The starting design is a 93-residue helical minibinder set against an HRDC domain-containing protein from Treponema.

Target sequence: MRISHKLPVCPDRLLYEAIKDWRRYAVEEENVPPYVIFGDRTIEDLILRKPRTVRELLNVFGIGEIKAEKFGSALLRLVEDAGR

Starting binder: SSPKAAAKRAIGIALLAVRRVYKATGKLPSEKGKQAVKDFLEANAPKHTDLVMDMINSQPDEPDYTEEEVEEYADPEDPEAKAFLDELIAAIQ

This is the structural model for those sequences.
Amino acid sequence: MRISHKLPVCPDRLLYEAIKDWRRYAVEEENVPPYVIFGDRTIEDLILRKPRTVRELLNVFGIGEIKAEKFGSALLRLVEDAGR
Amino acid sequence: SSPKAAAKRAIGIALLAVRRVYKATGKLPSEKGKQAVKDFLEANAPKHTDLVMDMINSQPDEPDYTEEEVEEYADPEDPEAKAFLDELIAAIQ
């Protein structure tokens, strides 16, 4: 097998940046300040826990049922994509 | 100002009130205080009320934001903002 890929230097850094970029997008869509989407403590906990299901996502600091409903599909996809 | 800016300002006022009461008392809002915040948001940023209340309800020990972050969107020195802020702080306490 000789497939040369540019691998990420640090998967957690890529996930961090992807979450921050997505939050910037969500700010525009929801028309709320960034900390209302979620704060930095939530980003850190997402990286730590790397949830794979909505149930796991609800254990993340700052993620309640409304955020899980509104943002859960996008967040779970970001975590899944970062694991590749 | 634009309707989008007005909604963000109302959100900022509500969260600044919560943060200032926390700074003064060490406490997050009681259920009565949460209702006062919810009523304010329904009147001034109704589209966003559920999301902001979810944020307030999901902060188990302290607000996950600073006064500086909130003041970016709600100037507490603006007279209209100050009037709302003072009224809301009183209702929360």

All structures and binding outcomes here are computer predictions, not measurements.

The binder's first helix lies along target Asn31, Val32, Pro33 and Tyr35. Its third helix rests Leu51 and Met55 on a hydrophobic patch around target Val36, while Asp54 and Ser58 hydrogen-bond to the target backbone between Gly62 and Lys67. In the following loop, binder Asp61 forms a salt bridge with target Arg41. Each variant is made from, and compared with, the working design, the best one so far.

What do E31D and E77D do to the starting design? Predicted affinity is about unchanged. Each mutation shortens an acidic side chain, in the second helix and a loop respectively, and neither position has lasting contact with the target. They are not kept.

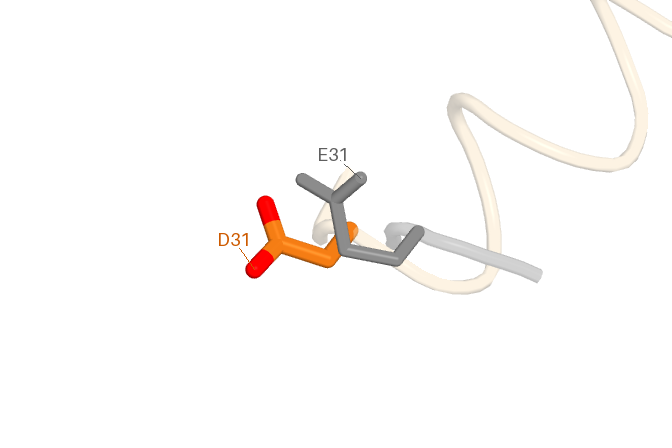
E31D, with no target residue near enough to draw; close-ups show old side chains in gray, new ones in orange and target residues in blue. Dashes in these pictures mark polar contacts in a single prediction; the text counts only contacts that most of the models share.

How does K4I with L51R fare? It is strongly disfavored by the calculation, which cannot place the binder reliably. Binder Lys4 originally touches target Asn31, while Leu51 nestles among target Val32, Val36, Lys67 and Phe71. Forcing a charge into that largely nonpolar site is a likely problem, though the mutations are not separated.

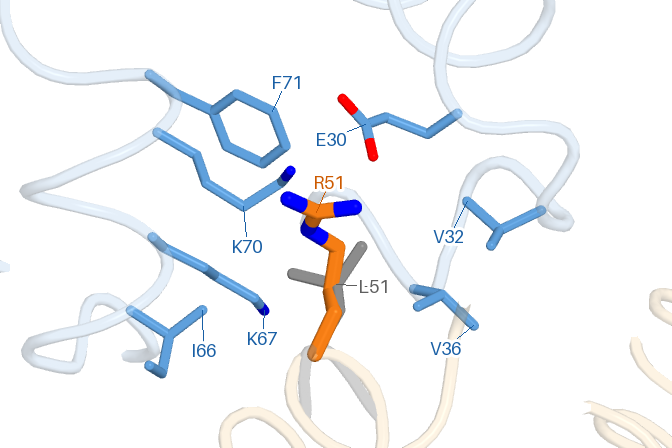
L51R overlaid on the earlier pose, near target Val32, Val36, Lys67 and Phe71.

What follows from K4R with D54S? Predicted affinity falls. Binder Arg4 adds a hydrogen bond to target Asn31, but Ser54 loses the aspartate's bonds to the backbone of target Glu65, Ile66 and Lys67. These residues begin a helix, where exposed amide groups suit a carboxylate, so losing that cap plausibly outweighs the gain.

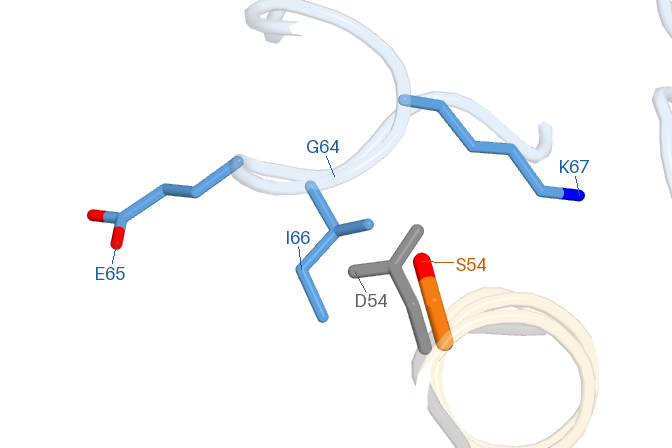
D54S beside target Gly64, Glu65, Ile66 and Lys67.

Where do L15F and D64E leave the design? It comes out behind in the prediction. In the first helix, Phe15 reaches target Val36 as well as Tyr35, and in the loop, Glu64 gains a bond to the backbone of target Gly39. Binder Glu69, however, loses target Tyr35. The added contacts do not explain the decline, though the larger side chains may fit less comfortably.

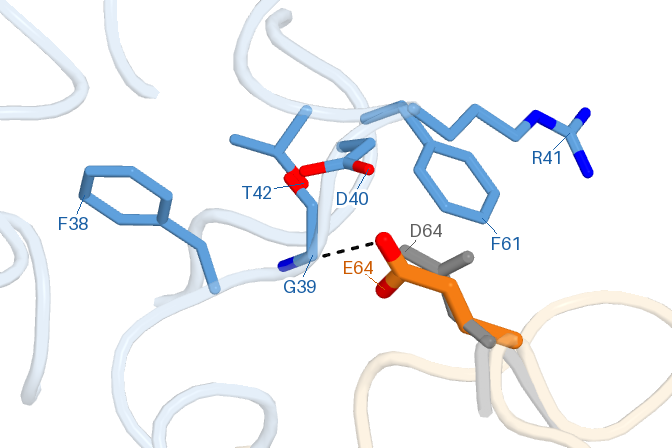
D64E near target Gly39, Arg41 and Phe61.

What is the effect of A7H with Y73W? The prediction is about level, so the starting design stays. Binder His7 bonds to the backbone of target Asn31, and Trp73 in the fourth helix trades target Tyr35 for Asn31 and Val32 while keeping Pro33. Losses elsewhere, including binder Asp54's bond to target Ile66, may offset the gains.

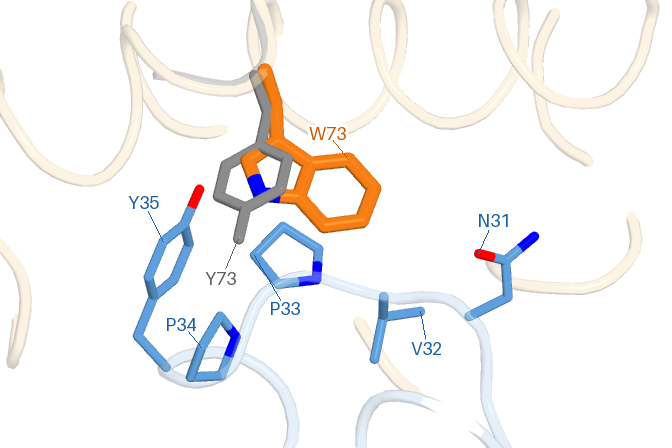
Y73W beside target Asn31, Val32, Pro33 and Tyr35.

What happens with L51P and M55Y? The variant is expected to be a much weaker binder, and no dependable complex emerges. Both original residues contact target Val36 from the third helix. Proline tends to break helices, and tyrosine may be too bulky for the space that flexible methionine fills, so either could be responsible.

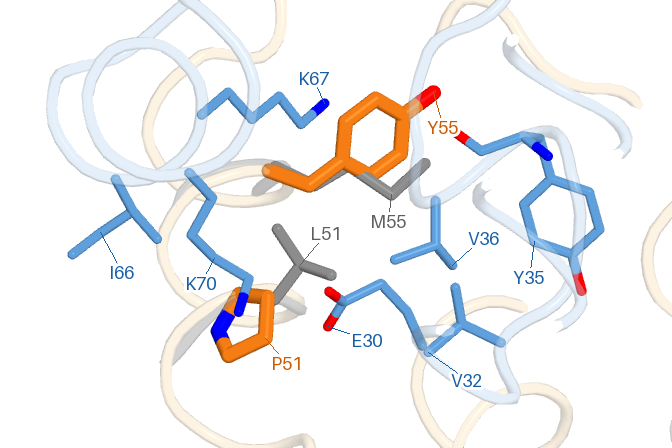
L51P and M55Y overlaid on the earlier pose, near target Val32, Tyr35 and Val36.

How does K4R do alongside I11T? The pair is predicted to be harmless, but is not adopted. Binder Arg4 again bonds to target Asn31, while the smaller Thr11 leaves target Val32 and Pro33 and only grazes Val36. Third-helix contacts rearrange, with Val52 meeting target Val36 and Asp54 bonding to target Gly64, which may compensate.

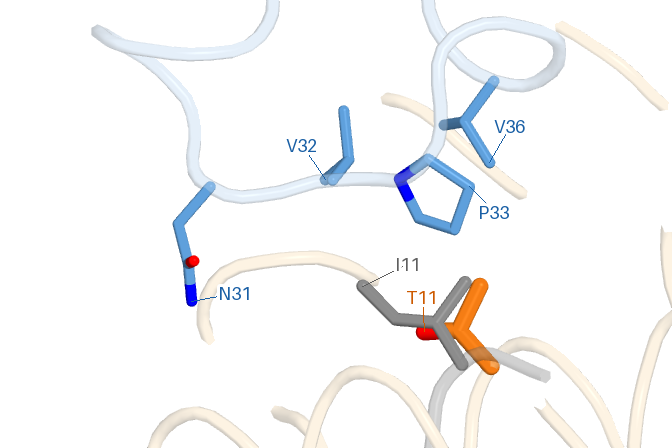
I11T near target Val32, Pro33 and Val36.

What comes of D54R with S58A? Predicted affinity falls sharply, and the binder's placement becomes uncertain. Alanine lacks the hydroxyl that binder Ser58 offers the backbone of target Gly62, and Arg54 brings positive charge to a helix end that prefers negative. Together they probably undo the third helix's hold on the target backbone.

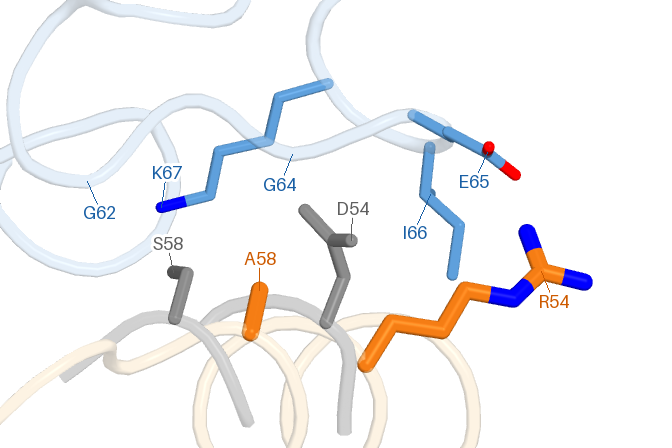
D54R and S58A beside target Gly62 and Gly64 through Lys67.

What do K8F and G12E do? Predicted affinity rises, and this variant becomes the working design. In the first helix, Phe8 covers target Pro33 in addition to Asn31 and Val32, and Glu12 hydrogen-bonds to target Tyr35, which glycine scarcely reached. An aromatic ring is a good partner for valine and proline, but either mutation may contribute. Binder Asp50 and Val52 also pick up target Ile66 and Val36, respectively.

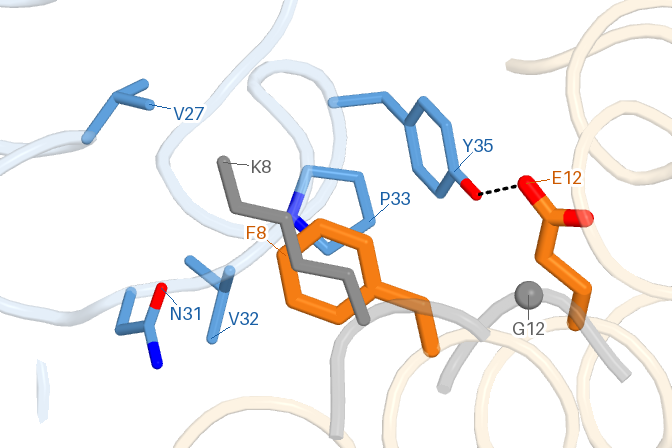
K8F and G12E near target Asn31, Val32, Pro33 and Tyr35.

How does F8K with A43E compare? It is disfavored by the calculation. The restored binder Lys8 touches only target Pro33, giving up Asn31 and Val32. Position 43, in the second helix, stays off the interface, which suggests that losing the phenylalanine matters even with Glu12 present.

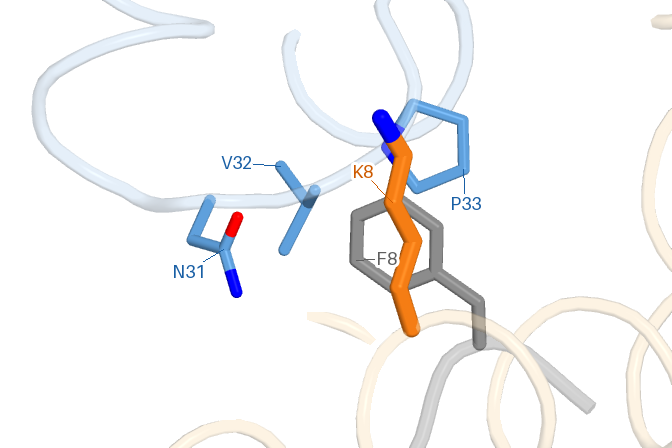
F8K beside target Asn31, Val32 and Pro33.

What if K4R is paired with S58D? The variant comes out far behind in the prediction. Binder Arg4 bonds to target Asn31 as before. Asp58 abandons target Gly62 for the backbone of Gly64 through Lys67, the site that binder Asp54 serves in the working design. The carboxylates may compete there and shift the helix, consistent with binder Leu51 losing target Lys67 and Lys70.

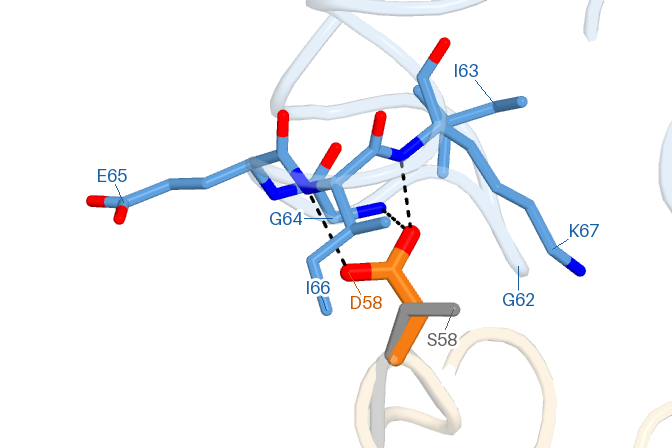
S58D, with the old binder overlaid on the new pose, beside target Gly62 through Lys67.

What results from F8W and M55R? They are predicted to be very harmful, leaving no trustworthy binding arrangement. Arg55 puts a charge where methionine lay against target Tyr35 and Val36, a plausible cause. Tryptophan may also be too large for binder Phe8's place on target Val32 and Pro33.

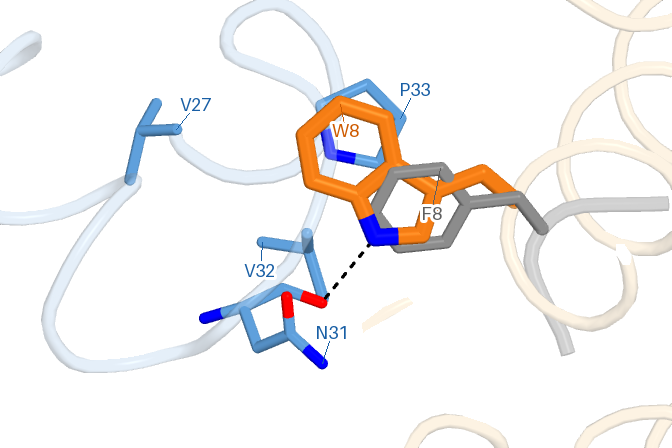
F8W near target Val27, Asn31, Val32 and Pro33.

How do the loop mutations Q59D and D61E fare? Predicted affinity drops steeply. Binder position 59 still touches target Phe61, but Glu61 loses the salt bridge to target Arg41, which pairs with binder Glu62 instead. The exact placement of the charge may matter, although the extra acid at position 59 could also disturb the loop.

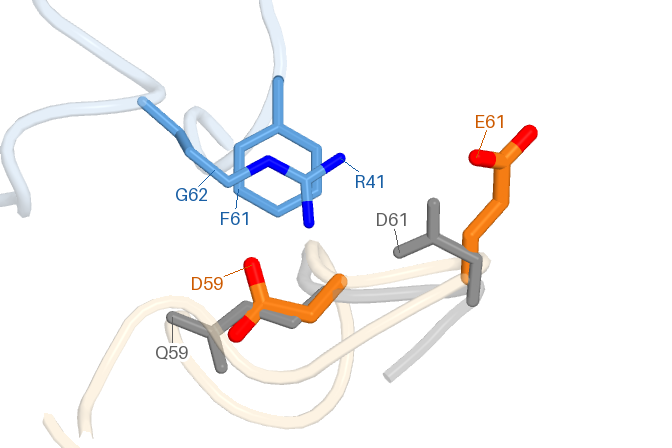
Q59D and D61E near target Arg41, Phe61 and Gly62.

What does F8M with D50I yield? A weaker binder is expected. Met8 touches the same target residues as phenylalanine, and Ile50 in the third helix keeps the contact with target Ile66, so these contacts explain little. Indirect changes may count, as binder Glu12 loses its bond to target Tyr35 and binder Val52 leaves target Val36.

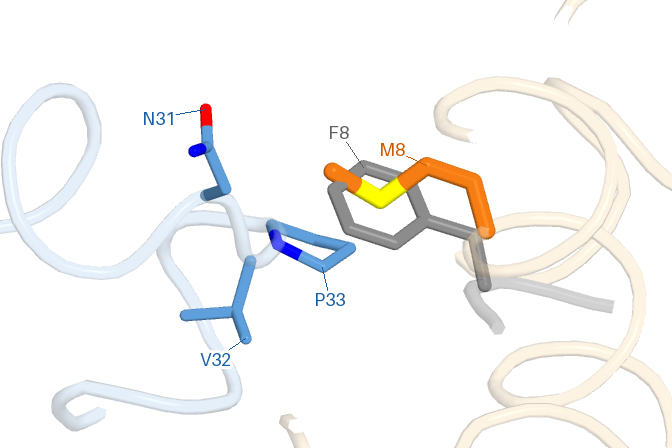
F8M beside target Asn31, Val32 and Pro33.

Where does F8Y with D61S land? The calculation strongly disfavors it. Binder Tyr8 keeps the ring's contacts and adds a bond to the backbone of target Val32, but Ser61 cannot form a salt bridge with target Arg41. Binder Glu62 again takes over without rescuing the result. This points to Asp61 as important, though it is not changed alone.

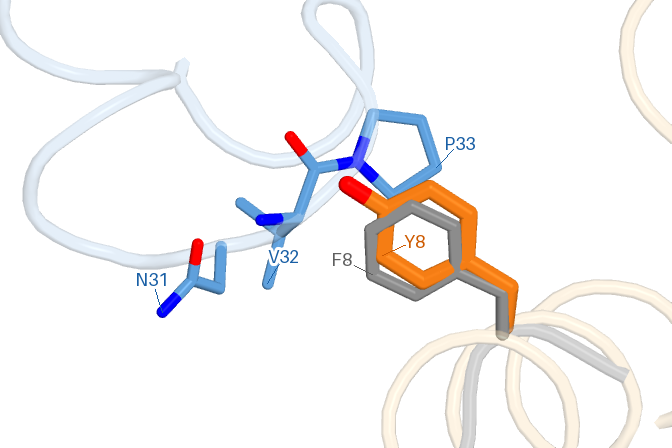
F8Y beside target Asn31, Val32 and Pro33.

What happens with L15A and P79E? The variant comes out ahead in the prediction and becomes the working design. Binder Ala15 still touches target Tyr35, while position 79, in the fifth helix, remains off the interface. Binder Ile11 gains target Val32 and Pro33, and His48 regains a bond to the backbone of target Glu30, although Glu12 loses its bond to target Tyr35. A smaller residue at position 15 may let the first helix settle better, but an indirect effect of Glu79 cannot be excluded.

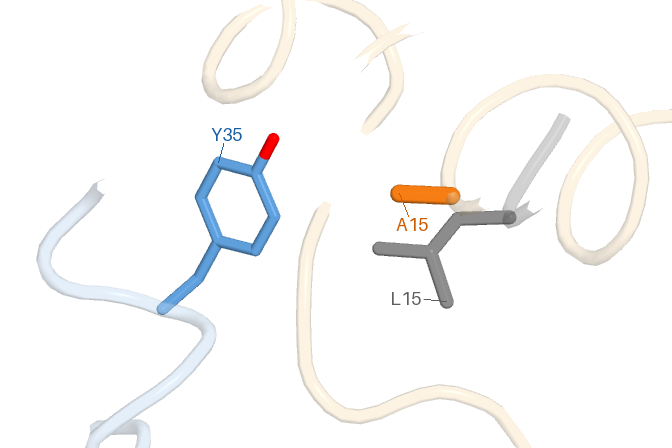
L15A beside target Tyr35.

How does F8M fare when joined by D50E? Predicted affinity holds about steady, and the working design stands. Binder Met8 keeps target Val32 and Pro33 but not Asn31, and Glu50 still touches target Ile66. Binder Asp54 loses target Gly64 and gains a salt bridge to Lys67. Methionine thus seems tolerable at position 8 in this setting.

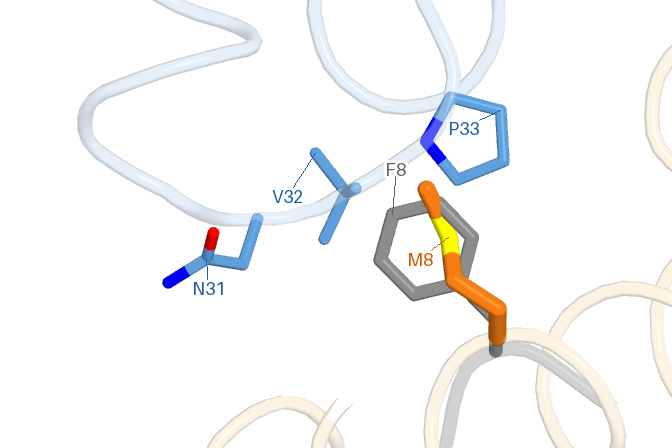
F8M near target Asn31, Val32 and Pro33.

What do A6K and F84K change? The calculation shows no clear preference, and neither is carried forward. These positions, in the binder's first and fifth helices, have no persistent target contact before or after, which probably explains the indifference.

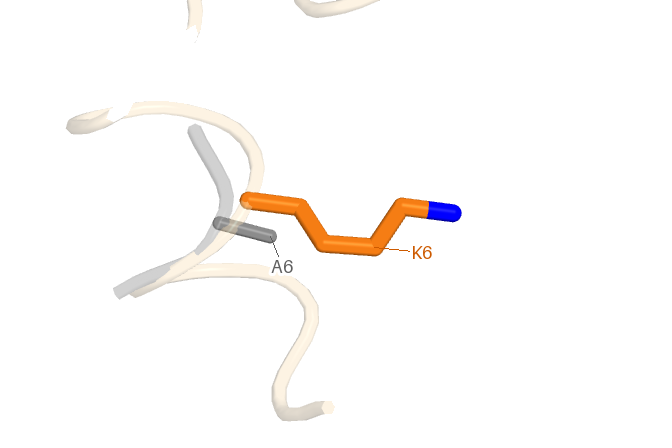
A6K, with no target residue near enough to draw.

What is the outcome of A15P with Y65Q? A much weaker binder is predicted. Both original residues lean on target Tyr35. Binder Pro15 hardly reaches it and may distort the first helix, while Gln65 in the loop leaves it and makes a main-chain hydrogen bond with target Asp40. New polar contacts apparently cannot make up for these changes.

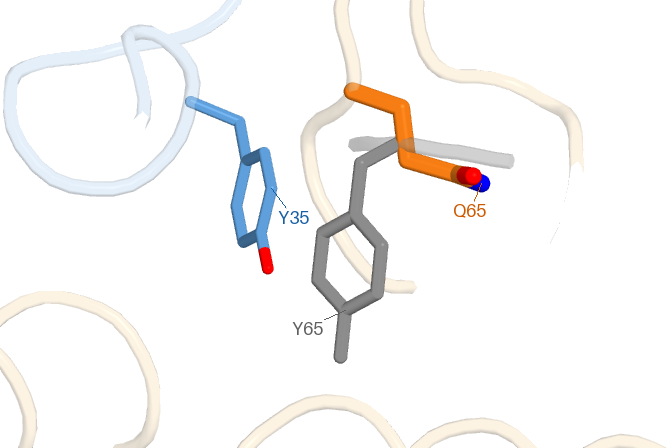
Y65Q beside target Tyr35.

The best design overall carries K8F, G12E, L15A and P79E, and is expected to be a much stronger binder than the start.

Final binder: SSPKAAAFRAIEIAALAVRRVYKATGKLPSEKGKQAVKDFLEANAPKHTDLVMDMINSQPDEPDYTEEEVEEYADPEDEEAKAFLDELIAAIQ

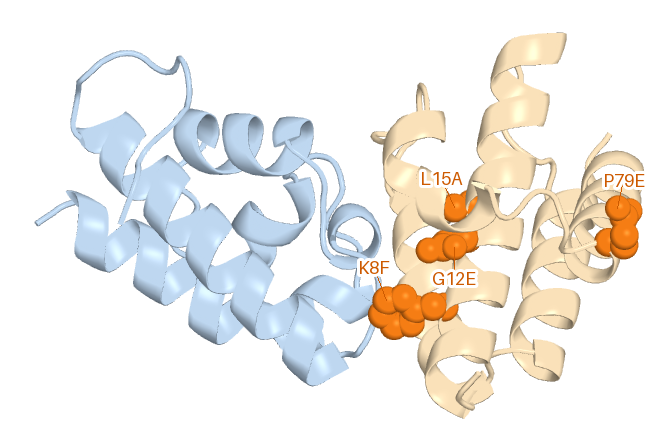
The final complex, with the target in pale blue, the binder in pale orange and side chains that differ from the start as orange spheres.

The predictions favor a binder that covers the target's nonpolar surface and anchors itself with well-placed polar groups. On the binder, that means Leu51 and Met55 around target Val36, a hydrophobic residue at position 8 over target Val32 and Pro33, with phenylalanine the best supported, and a small Ala15 and aromatic Tyr65 against target Tyr35. The favored anchors are Asp54 capping the target helix at Glu65 through Lys67, Ser58 bonding to target Gly62, and Asp61 pairing with target Arg41.

Because the mutations come in pairs, these individual roles are inferences. The predictions argue against arginine at binder positions 51 and 55, proline in the contacting helices, more bulk at position 15, and replacing the polar anchors, even with similar residues. Extra hydrogen bonds alone do not ensure higher predicted affinity.